Side chain by side chain: a minibinder for a TPM domain

The surface this binder covers is a patchwork of helices, loops and a short piece of strand on a TPM domain-containing protein from Bacteroidota. It offers a tryptophan and several other hydrophobic side chains, mixed with acidic residues and arginine.

The target sequence is: MAYNPFARRKEFFSRDEQERIINAIRVAEQQTSGEIRVYTESRCRFVDPLDRAAEVFWGLKMDMTKDRNGVLVYIAMKDRQFAILADQGIHEKVGQAFWNEEVSVMKKHFINALPADAIEAVITDVGQALRMHFPYDRATDKNELPDDLVFGK

The starting design, an 88-residue minibinder, is: RRLNPKRRPSEALFALLQIMLYLPDDHRDYAREQVEAIDAIESERERNRRMRRLLRQVLEENADKFDYEMPDSDGDGPVKVTLKPPAQ

Co-folded model of the target and the binder:
């Protein structure tokens, strides 16, 4: 059997960085009925990152929130391709210009070699928008999605 | 239900996945079911043909929401879709 030193999936973030991102999502989600997911993978080959993000969004069933307020942050780490895909509920409140600005900010931070900080900043901005339009209601809200940070291949 | 991760989606599938976010709930649920059923078909040519037909059906049923260009094609052909502004 041939030895393959790269058989394991590569980790793009240290455990501390992963915990920072997961905690940022959790903190943001406690202020809103909306759900935030971050999906990272190595490359976005042969497809537009927004098209790939849509594929991931539907595969993760992110349209299943009551208020249609799920937000997916998508990153192809090695290709430095980024997209944010938001469900109709939150998109109607903030508009396309909001998401375009967040992707632009993320690109700038990646160039500066601070990818975990970039993701955390975007989560914070998205969380504030979700809190503003879909504030958390303890009487009716519950955690609807199981995983906050998902790694692709 | 998940799409087959080893296949490259057609132009029509990508368009469907984007526009489904803007469909009424019953139209979205129907489109999702049809996409999943079509994606299970083994033949790439048949998948592409059916996906393109589904996309045209969905766009026609929601013509108040979308402008589109879909030249006739037996398979995976170009698609342009844009949202119309809200009526005011």

The binder's first helix lies against target residues including D51, F57, W58 and L85, while its second helix faces target D63 and R68. Each round makes one or two substitutions in the running best. Nothing here is measured in a lab: structures and outcomes are both computational predictions.

Problem: How would you describe the impact of R28->A on binding?

Solution: Negative, according to the prediction. R28, on the binder's second helix, rests against target W58 and R68 and forms a salt bridge with target D63. Alanine has neither the reach nor the charge for this, and the variant has no reliable bound structure. The arginine's contacts seem to outweigh the cost of sitting near the positive charge of target R68, and R28 stays.

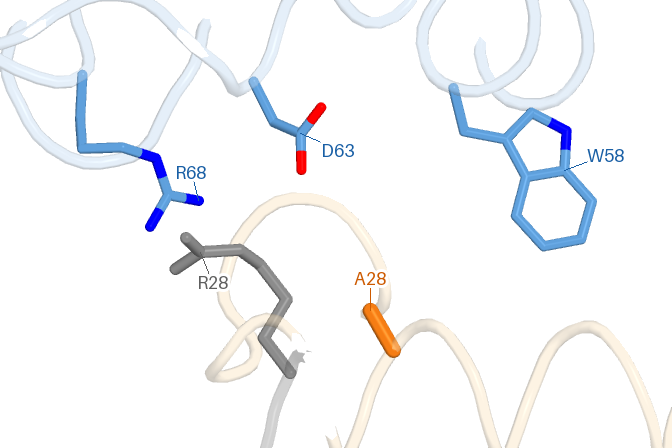
Binder R28->A beside target W58, D63 and R68, with the old side chain in gray, the new one in orange and target residues in blue. Dashes in these pictures mark polar contacts in a single prediction; a bond that most other predictions lack is treated as absent in the text.

Problem: If we make F14->V, do we lose affinity?

Solution: Yes, predicted affinity falls. F14, on the binder's first helix, lies against target V47 and D51. The variant's placement is uncertain, but valine is probably too short to cover that patch, and its beta-branched shape suits helices poorly. The starting design remains the running best.

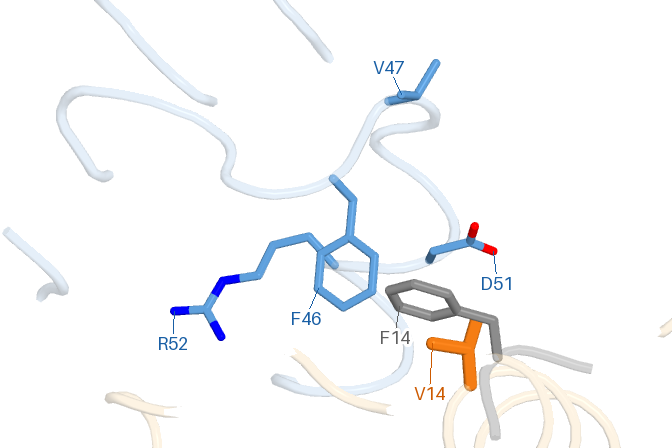
Binder F14->V with target F46, V47, D51 and R52.

Problem: Explain whether the D25->N variant gains or loses affinity compared with the running best.

Solution: It gains a great deal of predicted affinity. On the binder's second helix, a salt bridge to target R68 becomes a hydrogen bond. The backbones of binder M20 and L23 now bond to that arginine too, and binder L3 meets target W58, although binder L17, Q18 and L21 give up some contact. A neutral amide may leave the arginine freer to settle against the binder's backbone. N25 is carried forward.

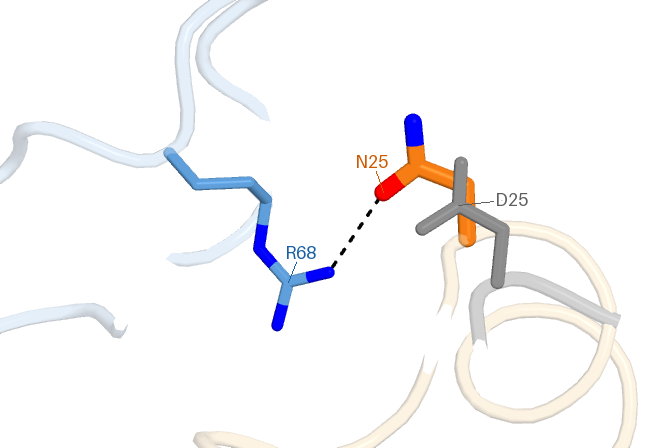
Binder D25->N with target R68.

Problem: What is the impact of R32->V on binding?

Solution: Strongly negative, the prediction says. In the running best, R32 on the second helix leans on target W58, hydrogen bonds to its backbone and pairs with target D63. A short, uncharged valine is unlikely to replace any of this, and no dependable complex emerges. R32 stays.

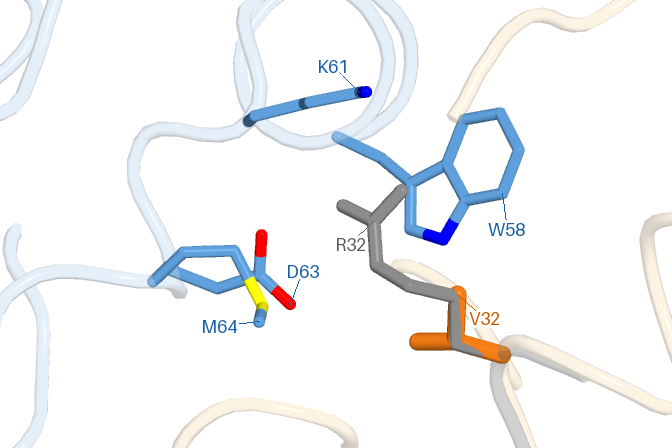
Binder R32->V laid onto the earlier design's pose, with target W58, K61, D63 and M64.

Problem: Does F14->Y cost us affinity?

Solution: No, we are predicted to gain it. Tyrosine keeps an aromatic ring against target V47 and D51. Elsewhere, binder R8 adds a hydrogen bond to the backbone of target F46, and binder R28 presses against target D63. The new hydroxyl has no evident partner, so the benefit may be indirect. Y14 joins the running best.

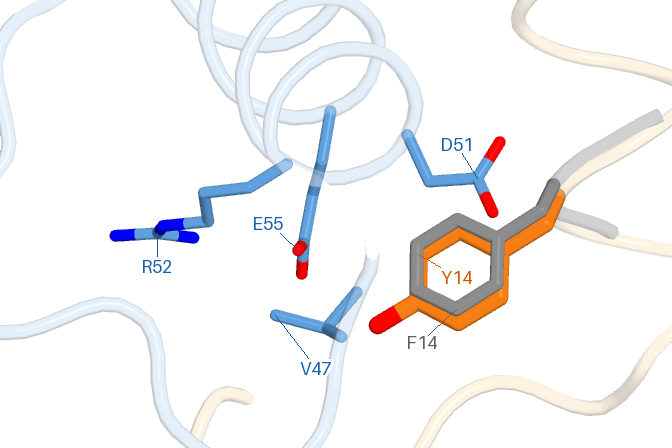
Binder F14->Y with target V47, D51, R52 and E55.

Problem: Does the variant with R2->V and R32->F gain or lose affinity?

Solution: It loses heavily in predicted affinity. Binder R2, in a loop, only grazes target W58 and G59, whereas binder R32 engages target W58 and D63. The variant cannot be placed with confidence. Losing the salt bridge is a plausible cause, as with R32->V, but this round cannot separate the two substitutions. Neither is kept.

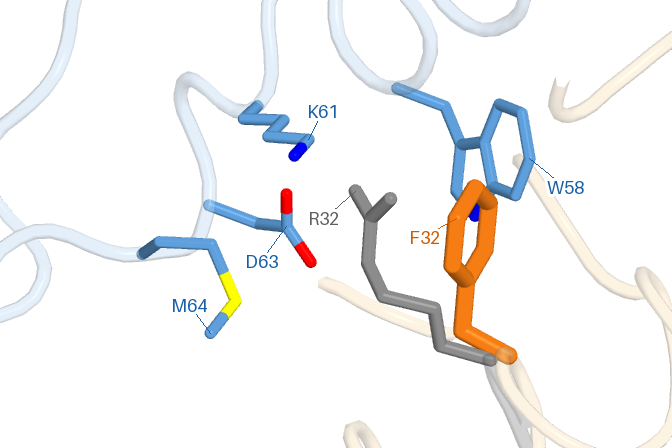
Binder R32->F laid onto the earlier design's pose, with target W58, K61, D63 and M64.

Problem: How would you describe the combined impact of L21->I and R32->Y?

Solution: Very negative for modelled binding. Binder L21, on the first helix, nestles against target F57, L85 and D87, and isoleucine's earlier branch may fit there badly. Tyrosine, meanwhile, cannot make the salt bridge from binder position 32 to target D63. With no trustworthy structure, either could be responsible, and both are dropped.

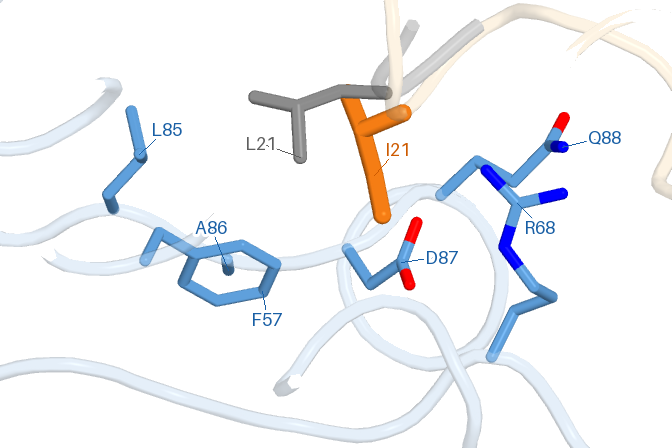
Binder L21->I laid onto the earlier design's pose, with target F57, R68 and L85 through Q88.

Problem: If we make R28->E, do we lose affinity?

Solution: Yes, computed affinity falls sharply. Binder R28 now touches target M64 and holds target D63 through both a salt bridge and a bond to its backbone. Glutamate might look attractive beside target R68, but it would also face the negative D63. Its placement is unresolved, though this round and R28->A together suggest that pairing with the aspartate matters more. R28 stays.

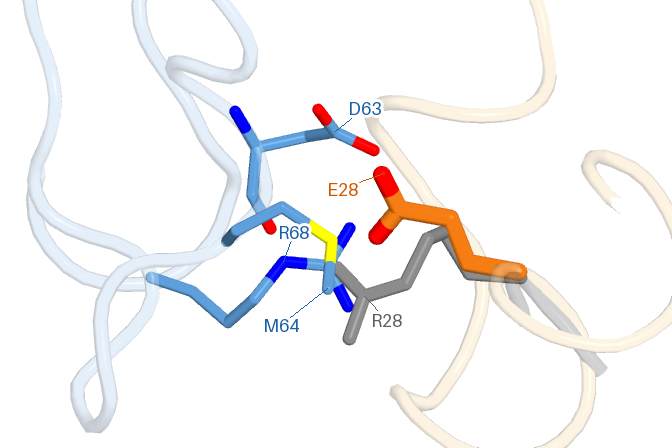
Binder R28->E laid onto the earlier design's pose, with target D63, M64 and R68.

Problem: Explain whether Y22->F together with L23->G gains or loses affinity.

Solution: It is expected to lose a lot. Binder Y22 ends the first helix and only brushes target R68 and Q88, while binder L23 makes backbone hydrogen bonds to both. The variant has no convincing bound arrangement. Glycine may loosen this turn, or the missing tyrosine hydroxyl may matter. The running best is unchanged.

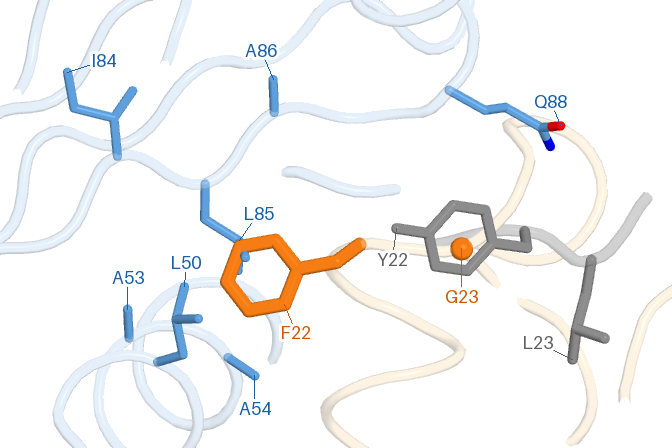
Binder Y22->F and L23->G laid onto the earlier design's pose, with target residues including L50, A54, L85 and Q88.

Problem: What impact do R1->M and Y14->K have on binding?

Solution: A positive one, by prediction. Binder R1 hardly reaches target W58 and K61, but methionine lies against that tryptophan, and their backbones form a hydrogen bond. Binder K14 lets go of target V47 and stays against target D51, where its positive charge may help, although no salt bridge appears.

Other contacts shift as well. Binder P9 replaces R8 at target F46, binder L3 leaves target W58, and binder L17 leaves target A54. Hydrogen bonds return from binder L17 to target W58 and from binder Q18 to target L50. Neither substitution can take sole credit, and both are carried forward.

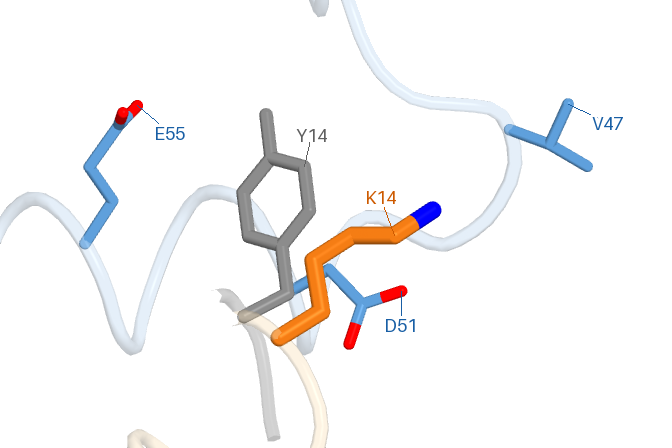
Binder Y14->K with target V47, D51 and E55.

Problem: Do we lose affinity with M70->L?

Solution: No, predicted affinity is roughly kept. This binder loop position makes no lasting contact with the target as either residue, which probably explains the tolerance. The running best retains M70.

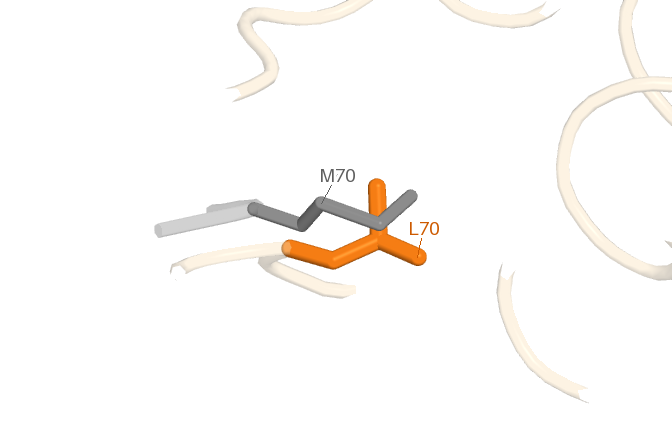
Binder M70->L, with no target residue close enough to draw.

Problem: Does the L21->S variant gain or lose affinity against the running best?

Solution: It loses by a wide computed margin. Binder L21 now sits among target F57, W58, L85 and D87, with its backbone bonded to target R68 and Q88. The variant finds no clear position on the target, but a small, polar serine would presumably leave this largely hydrophobic pocket unfilled. L21 stays.

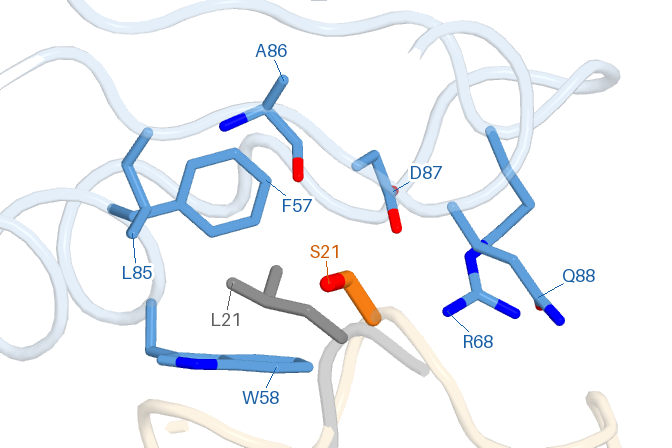
Binder L21->S laid onto the earlier design's pose, with target F57, W58, R68 and L85 through Q88.

Problem: How would you describe the impact of A87->R on binding?

Solution: Negligible, as modelled. This loop residue near the binder's C-terminus has no persistent target contact before or after, so the added charge seems to have nothing to act on. The running best keeps A87.

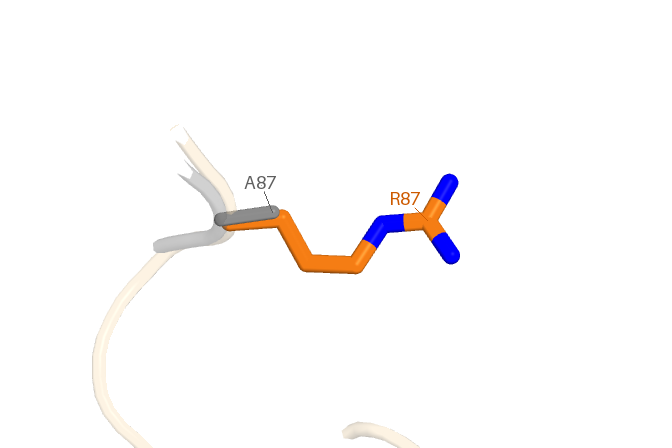
Binder A87->R, with no target residue near enough to show.

Problem: If we make L17->I and Q18->N, do we lose affinity?

Solution: Yes, predicted affinity drops steeply. On the binder's first helix, isoleucine keeps leucine's contacts with target E55 and W58 and adds target A54. The shorter asparagine still bonds to target D51 but misses the backbone of target L50. Binder R32 stops resting on target W58, and backbone bonding to target Q88 shifts from binder Y22 toward L21. These modest changes do not fully explain so large a loss. Neither substitution is kept.

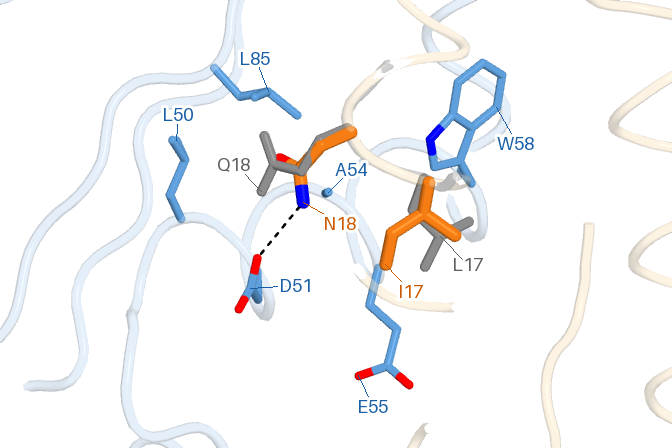
Binder L17->I and Q18->N with target L50, D51, A54, E55, W58 and L85.

Problem: Explain whether the L21->M variant gains or loses affinity.

Solution: It loses predicted affinity. Methionine still meets target F57, W58 and L85, but trades target D87 for A86 and lacks the backbone bond to target Q88. Binder Q18 also loses its bond to target L50. The pocket appears to care about shape as well as hydrophobicity, and L21 stays.

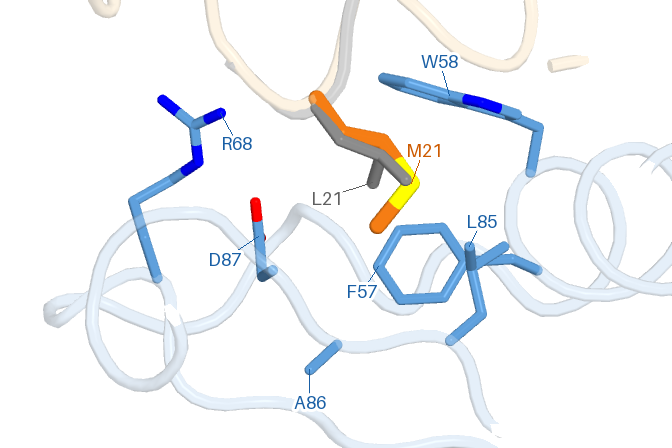
Binder L21->M with target F57, W58, R68, L85, A86 and D87.

The best design overall carries R1->M, F14->K and D25->N. It is predicted to bind far better than the start, with a confidently modelled interface.

Its sequence is: MRLNPKRRPSEALKALLQIMLYLPNDHRDYAREQVEAIDAIESERERNRRMRRLLRQVLEENADKFDYEMPDSDGDGPVKVTLKPPAQ

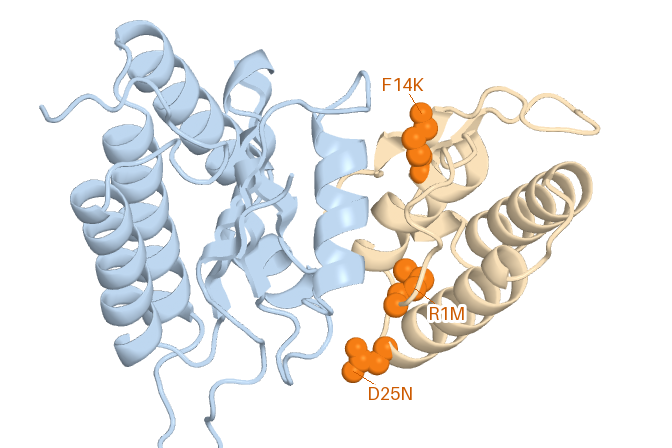
The final complex, with the target in pale blue, the binder in pale orange and side chains that differ from the start as orange spheres.

What does this target want? The predictions favor leucine at binder position 21, filling the pocket by target F57, W58 and L85, and arginines at binder positions 28 and 32, pairing with target D63. At binder position 25 they prefer neutral asparagine to aspartate, with nearby backbone groups helping to hold target R68. At binder position 14, tyrosine beats phenylalanine and valine trails it, while lysine does better still when accompanied by M1 against target W58.

The predictions also favor keeping the binder pairs L17 and Q18, and Y22 and L23, though each pair is only changed together. They argue against removing or reversing the positive charges facing target D63, and against putting a small polar residue, or even methionine, in the leucine's pocket.